Client: This site on a bacterial SnoaL-like domain-containing protein mixes hydrophobic helix and strand surfaces with charged loop residues. How does a nanobody cover the greasy parts while accommodating the charges?

The target is: MLKQLTQDYIKAFGTKDINAISNMLCTDFTLCDPEIKKNAVNGIQGKEACLKAMQGIFDGCKALNFKARNIFVCENTTLIEFSLQIDSVLLEGVDIIEWEKSNETFLMKELRAYLDMPKG

The starting nanobody is: QLQLQESGPGLVKPSETLSLTCTVSGGYVSAWLTYWGWIRQPPGKGLEWIGHIDELGNTKYNPSLENRVTISVDTSKNQFSLKLSSVTAADTAVYYCARFFTGYSEYDHRGQGTLVTVSS

The two are predicted to dock like this:
Amino acid sequence: MLKQLTQDYIKAFGTKDINAISNMLCTDFTLCDPEIKKNAVNGIQGKEACLKAMQGIFDGCKALNFKARNIFVCENTTLIEFSLQIDSVLLEGVDIIEWEKSNETFLMKELRAYLDMPKG
Amino acid sequence: QLQLQESGPGLVKPSETLSLTCTVSGGYVSAWLTYWGWIRQPPGKGLEWIGHIDELGNTKYNPSLENRVTISVDTSKNQFSLKLSSVTAADTAVYYCARFFTGYSEYDHRGQGTLVTVSS
């Protein structure tokens, strides 16, 4: 169940389908990249702010390609070993998604992106 | 299509503060995974990274400049800014605003640049 929902998210993000993503998020969803910001607890708070932040990536690029090498599932957590091509820029890392049960399905409660930092 | 435009005074007196604004169109300064920042090129020299900021206000500055640099973001105006205090003739350069993904020295878009001359 959560593996398929995670694959649905990967497809929605990779095709810039903001409406599909919106249907997958808890109202209080949070979006973080703790490794780079060195602030593990702070991120973008709330579904609408997070959607605006994701829309910002979609609007700011011509080509977007989001792929998973592996998807792991443990309890209500999924992990994506990903690559994300944004025009000429390649980002790689791990997304950790915390899911919350909602009626007969799950919604995304938090996404933490751990990006492999380019050497400066 | 993403575009960045520098604006501000082209002439600054020694010991004063250099102040520039970058206006972003075709994208959002609130975009996730992105950093907005400044680079400069002194006459006849290479590009020098100044620093960048994310939409949460997290900054990273070039250590050689960090005691004189402030970068700010205004998400409501879709702008970010540079202030460089106590300028000297050595700060004469073409200044560019740019978009970075997680790297300190690697940008994928930049403005056309604005020459700032420090002179009496």
């Amino acid at each position: 169940m959560l593996k398929q929902l995670t694959q649905d998210y990967i497809k929605a993000f990779g095709t810039k389908d903001i409406n599909a993503i919106s249907n997958m998020l808890c109202t209080d969803f949070t979006l973080c990249d703790p490794e780079i910001k060195k602030n593990a607890v702070n991120g973008i708070q709330g579904k609408e702010a997070c959607l605006k932040a994701m829309q910002g990536i979609f609007d700011g690029c011509k080509a977007l390609n989001f792929k998973a090498r592996n998807i792991f599932v443990c309890e209500n957590t999924t992990l994506i070993e990903f690559s994300l091509q944004i025009d000429s820029v390649l980002l790689e890392g791990v997304d950790i998604i915390e899911w919350e049960k909602s009626n007969e399905t799950f919604l995304m409660k938090e996404l933490r992106a751990y990006l492999d930092m380019p050497k400066g | 299509q993403l575009q960045l435009q520098e604006s501000g005074p082209g002439l600054v007196k020694p010991s004063e503060t250099l102040s520039l604004t970058c206006t972003v169109s075709g994208g959002y300064v609130s975009a996730w995974l992105t950093y907005w920042g400044w680079i400069r090129q002194p006459p006849g020299k290479g590009l020098e990274w100044i620093g960048h900021i994310d939409e949460l206000g997290n900054t990273k500055y070039n250590p050689s400049l960090e005691n004189r640099v402030t970068i700010s973001v205004d998400t409501s105006k879709n702008q970010f800014s540079l202030k460089l205090s106590s300028v000297t003739a050595a700060d004469t350069a073409v200044y560019y605003c740019a978009r970075f993904f997680t790297g300190y020295s690697e940008y994928d878009h930049r403005g056309q640049g604005t020459l700032v001359t420090v002179s009496s």

Consultant: All structures and binding outcomes here are predictions, with no measured affinities behind them. Numbering is sequential along each chain, without an antibody scheme.

At the start, binder W32 in CDR1 lies among target F13, L31, A53, M54, I57, L111 and A113, and forms a backbone hydrogen bond with A53. In CDR2, binder D54 makes a salt bridge with target K37. In CDR3, binder F101 covers target I86, V89 and L91, while binder R99 hydrogen-bonds to the backbone of target G60.

Client: What comes of the binder replacements Y28→S in CDR1 and F100→G in CDR3?

Consultant: Together they are predicted to boost binding greatly, and this variant becomes the current lead. Y28 rests against target G56, which serine only grazes. Position 100 has no steady target contact either way, and binder L56 gains contact with target I44. Shedding two bulky rings may let the loops settle better, but neither replacement can be credited alone.

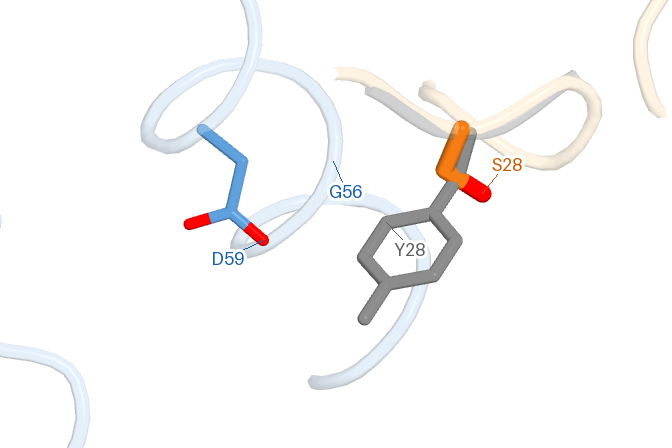
Y28→S beside target G56 and D59, with the old side chain gray, the new one orange and target residues blue. Here and below, any dashes link polar atoms that lie close in one sampled model; some don't hold up in repeat predictions, and the text doesn't count them.

Client: How about D54→H in CDR2 with D108→Y in CDR3?

Consultant: That pair is a poorer predicted binder, so the lead stays. Histidine touches target I36 but gives up the salt bridge to target K37, and binder E55 loses its bridge to that lysine too. Position 108 meets target V89 with either side chain. Lost charge pairing is a plausible cost, though the replacements are not separated.

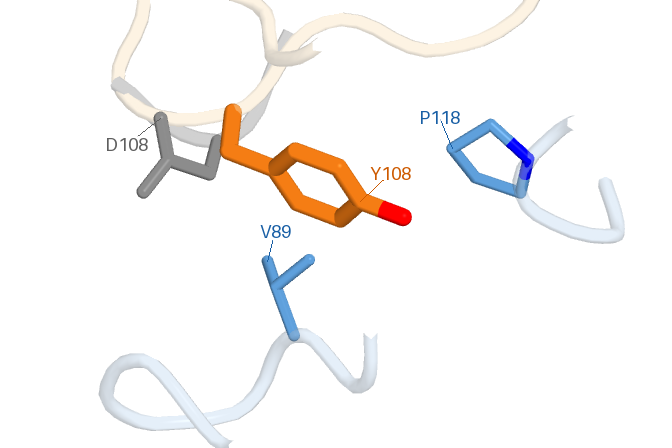
D108→Y with target V89 and P118.

Client: And S105→T in CDR3?

Consultant: Predicted binding is about the same, and serine stays. Contact shifts from target P118 to its loop neighbor K119, so the extra methyl group seems to trade one contact for another.

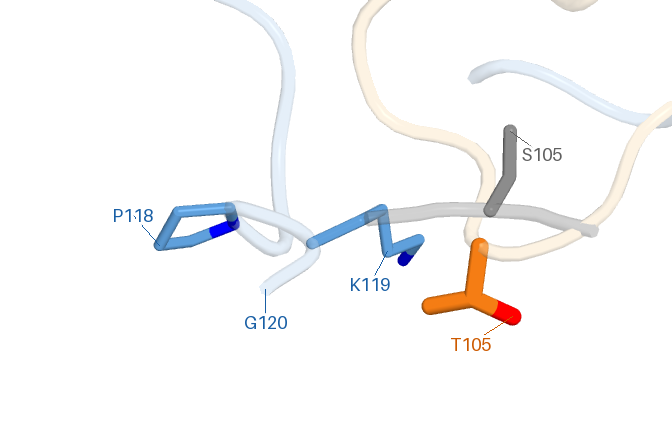
S105→T near target P118, K119 and G120.

Client: What does T102→K do in the same loop?

Consultant: It is favored by the calculation and joins the current lead. Threonine only brushes target L91, whereas lysine reaches target D33 and forms a salt bridge. A long, positive side chain suits this acidic loop residue, which probably outweighs the loss of the bridge between binder E55 and target K37.

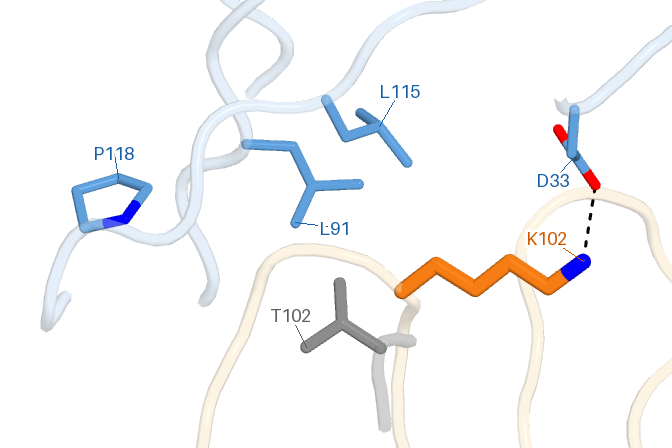
T102→K among target D33, L91, L115 and P118.

Client: Suppose A31→V in CDR1 is combined with G103→H in CDR3.

Consultant: That variant is far less likely to bind, by the model, and is set aside. Valine adds target I57 to alanine's contact with G56. Glycine 103 skims target L91 and L115 through P118, while histidine presses against target E35 and L115. Binder L33 loses target I57, and binder R99 loses its hydrogen bond. Added bulk may displace the loops, but this trial cannot apportion the blame.

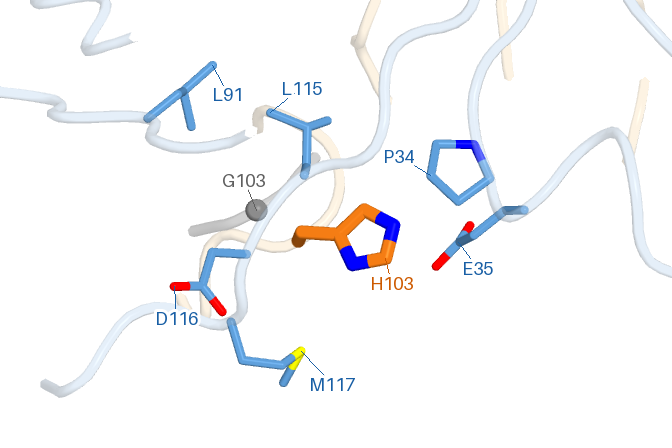
G103→H with target P34, E35, L91, L115, D116 and M117.

Client: What about F101→L and Y104→S, both in CDR3?

Consultant: They are predicted to diminish binding, and neither is kept. Leucine still meets target I86, V89 and L91, while serine retains only a trace of tyrosine's contact with V89. Binder W32 and L33 both lose target I57, and R99 loses its hydrogen bond, suggesting that the change alters how CDR1 sits as well.

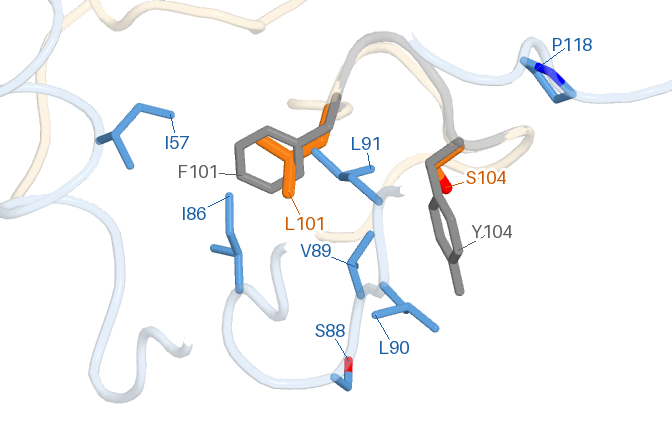
F101→L and Y104→S with target I57, I86, S88, V89, L90, L91 and P118.

Client: How does E55→L in CDR2 fare alongside K102→R?

Consultant: The calculation sees little difference, so the lead is unchanged. Leucine keeps glutamate's contact with target I44 and removes a negative charge near target D33. Arginine preserves the salt bridge to D33 and also touches target L115. Either positive residue appears workable at 102, although opposing effects could be cancelling.

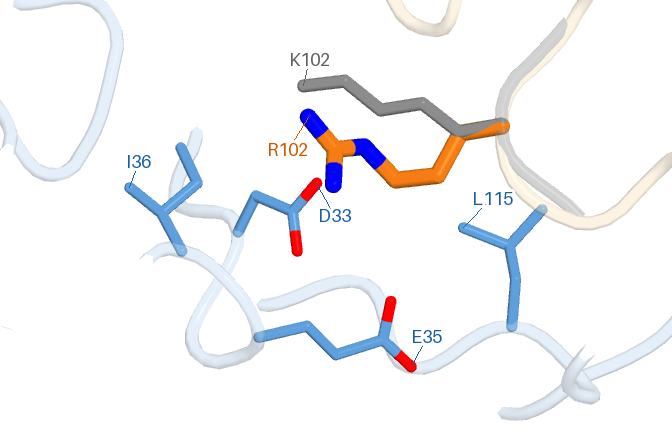
K102→R beside target D33, E35, I36 and L115.

Client: And the CDR3 pair R99→H and Y104→F?

Consultant: This trial gives a poorer predicted binder and is not carried forward. Phenylalanine lies against target V89 as tyrosine does. Histidine makes no lasting contact, whereas arginine reaches the backbone of G60 in the target helix. That missing hydrogen bond is the likelier cause, though the lost tyrosine hydroxyl could contribute.

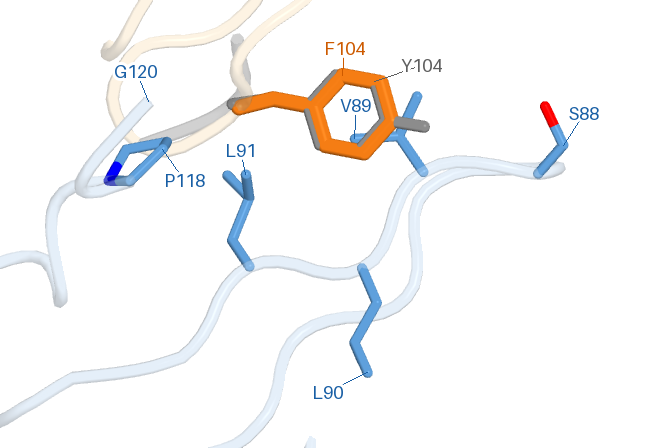
Y104→F with target S88, V89, L90, L91, P118 and G120.

Client: What happens with E55→R alone?

Consultant: It is disfavored by the calculation, so glutamate remains. Arginine still touches target I44 and removes the like-charge pairing with target D33, but it forms no salt bridge, and binder L56 loses I44. Since the variant with leucine here holds level, the trouble may be arginine's length or positive charge more than the loss of glutamate.

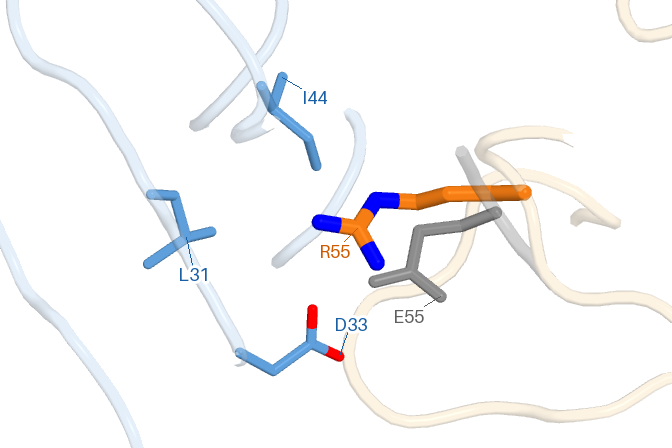
E55→R near target L31, D33 and I44.

Client: And A31→V by itself?

Consultant: The model makes it less likely to bind, and alanine stays. Valine again touches target G56 and I57, while binder L33 loses I57 and binder L56 exchanges target N42 for V41. A branched side chain seems to crowd this stretch of helix. The predicted drop is smaller than with G103→H included, implying that the histidine carries its own cost there.

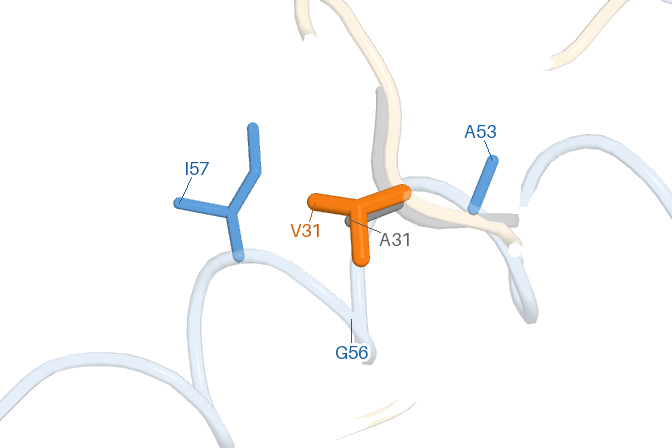
A31→V against target A53, G56 and I57.

Client: How do F101→M and G103→V do together?

Consultant: They are predicted to diminish binding sharply, and both are dropped. Methionine keeps target V89 and L91 but misses I86, which phenylalanine covers. Valine sits against target L91 and M117, where glycine makes only glancing contact. Both variants that enlarge 103 fare very poorly, so space there may be tight, though each carries a second replacement.

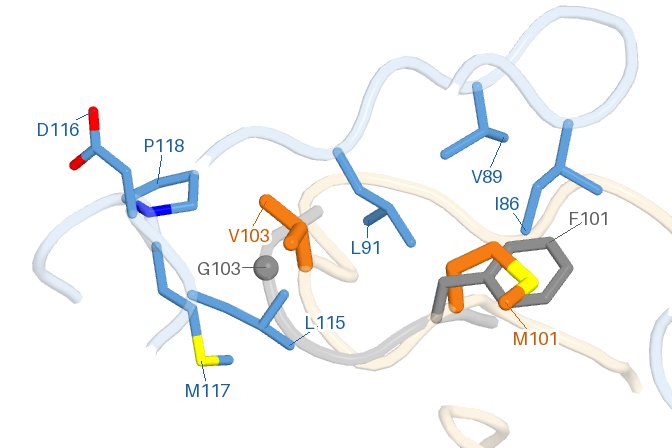
G103→V and F101→M with target I86, V89, L91 and L115 through P118.

Client: What if F101→L is paired with K102→R?

Consultant: The result is a poorer predicted binder, leaving the lead in place. Arginine holds the bridge to target D33 and adds L115, and leucine reaches the same strand residues as phenylalanine. Yet binder W32 and L33 lose target I57, as in the other F101→L variant. The larger, flat ring may help seat the whole nanobody.

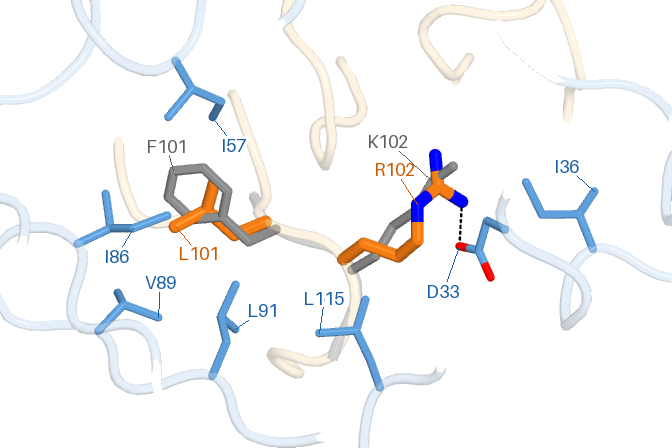
F101→L and K102→R with target D33, I36, I57, I86, V89, L91 and L115.

Client: What about R99→F with S105→D?

Consultant: The calculation strongly disfavors them, and neither is adopted. Phenylalanine cannot supply arginine's hydrogen bond to target G60 and finds no steady partner. Aspartate rests on target P118, whereas serine in the current lead just brushes K119. Binder N58 gains a hydrogen bond to the backbone of target V41, evidently without compensating. Losing R99 may again matter, but the new negative charge could too.

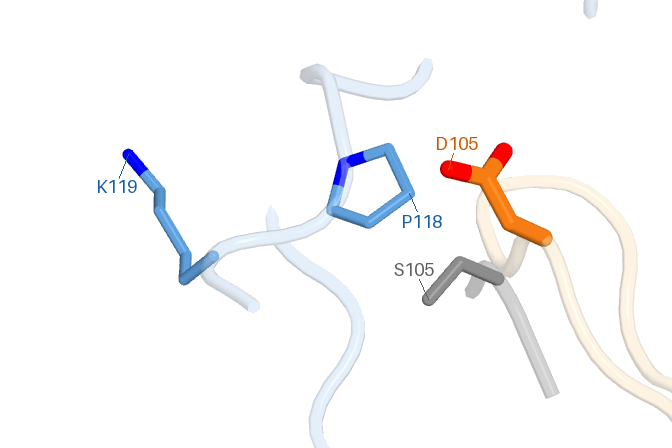
S105→D beside target P118 and K119.

Client: And N58→T in CDR2 with F101→D?

Consultant: This variant is much less likely to bind, by the model, and is discarded. In the lead, binder N58 hydrogen-bonds to target N42 and F101 covers the hydrophobic strand patch. The variant cannot be placed reliably on the target, so its contacts are unknown. Burying a carboxylate on that patch should be costly, but that is an inference from chemistry.

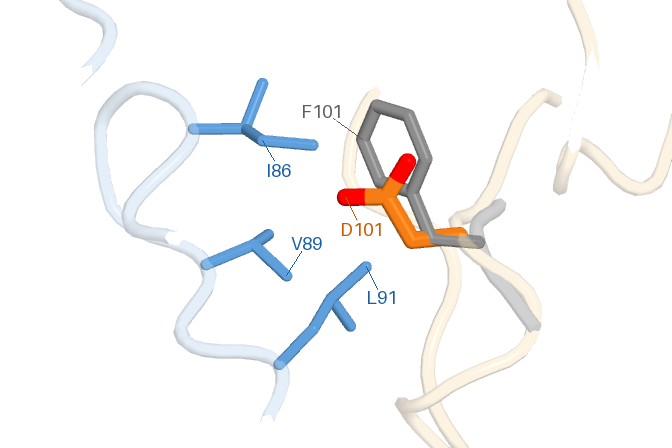
F101→D, laid onto the earlier design's pose, with target I86, V89 and L91.

Client: What does Y104→S do without a partner?

Consultant: Predicted binding hardly moves, and tyrosine is retained. Its contact with target V89 gives way to faint contacts with V89, L91 and P118, so the ring seems dispensable. This points to F101→L as the main liability in their earlier pairing.

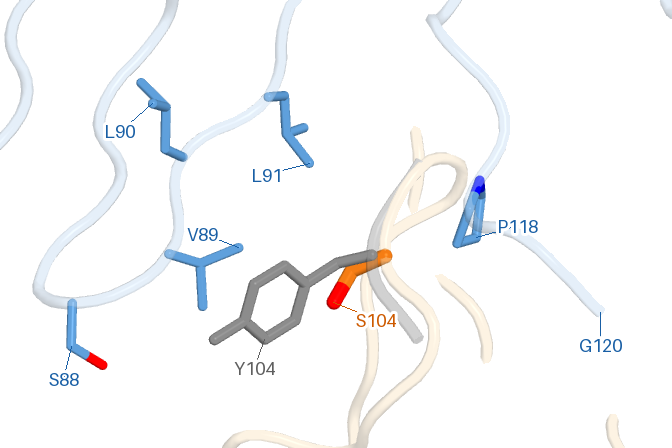
Y104→S with target S88, V89, L90, L91, P118 and G120.

Client: And E106→A in CDR3?

Consultant: It is about as likely to bind as the lead, by the model, and is not taken up. Neither side chain steadily touches the target, which fits the indifference. Binder E55 no longer lies close to target D33, with no evident benefit.

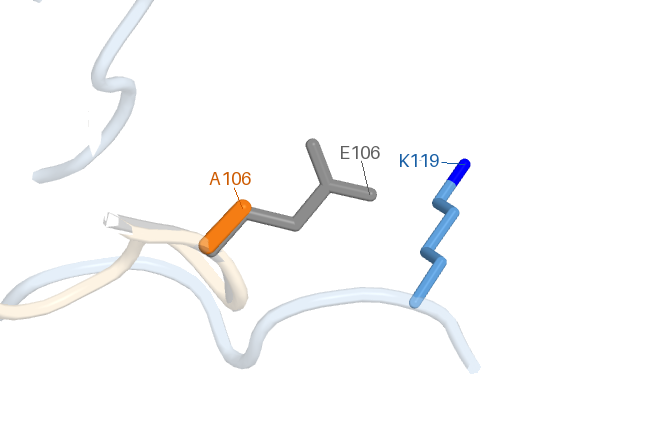
E106→A with target K119.

Client: Which design ranks highest overall?

Consultant: The one carrying Y28→S, F100→G and T102→K. It is a far better predicted binder than the start, with a confidently modelled interface.

Its sequence is: QLQLQESGPGLVKPSETLSLTCTVSGGSVSAWLTYWGWIRQPPGKGLEWIGHIDELGNTKYNPSLENRVTISVDTSKNQFSLKLSSVTAADTAVYYCARGFKGYSEYDHRGQGTLVTVSS

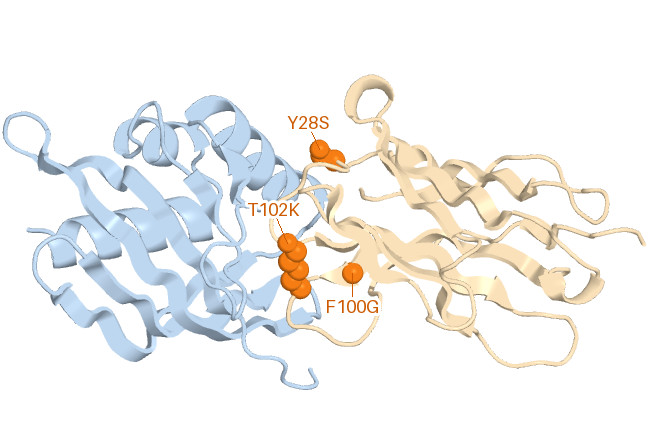
The whole final complex, with the target pale blue, the binder pale orange and the side chains that differ from the start as orange spheres.

Client: So what does this target want from a binder?

Consultant: The predictions favor hydrophobic cover flanked by long, positive side chains. Binder W32 sits in the cluster around target I57, though no trial varies it, and phenylalanine at 101 appears best suited to target I86, V89 and L91. Lysine at 102, or probably arginine, pairs with target D33. Arginine at 99 reaches the backbone of target G60. The evidence for 99 and 101 comes from paired replacements.

The calculations also favor small binder residues: alanine at 31, probably glycine at 103, and serine at 28 together with glycine at 100. Positions 104 to 106 tolerate the single replacements tried. The predictions argue against bulk at 31 or 103, arginine at 55, charge or a slimmer side chain at 101, giving up R99, and combining D54→H with D108→Y.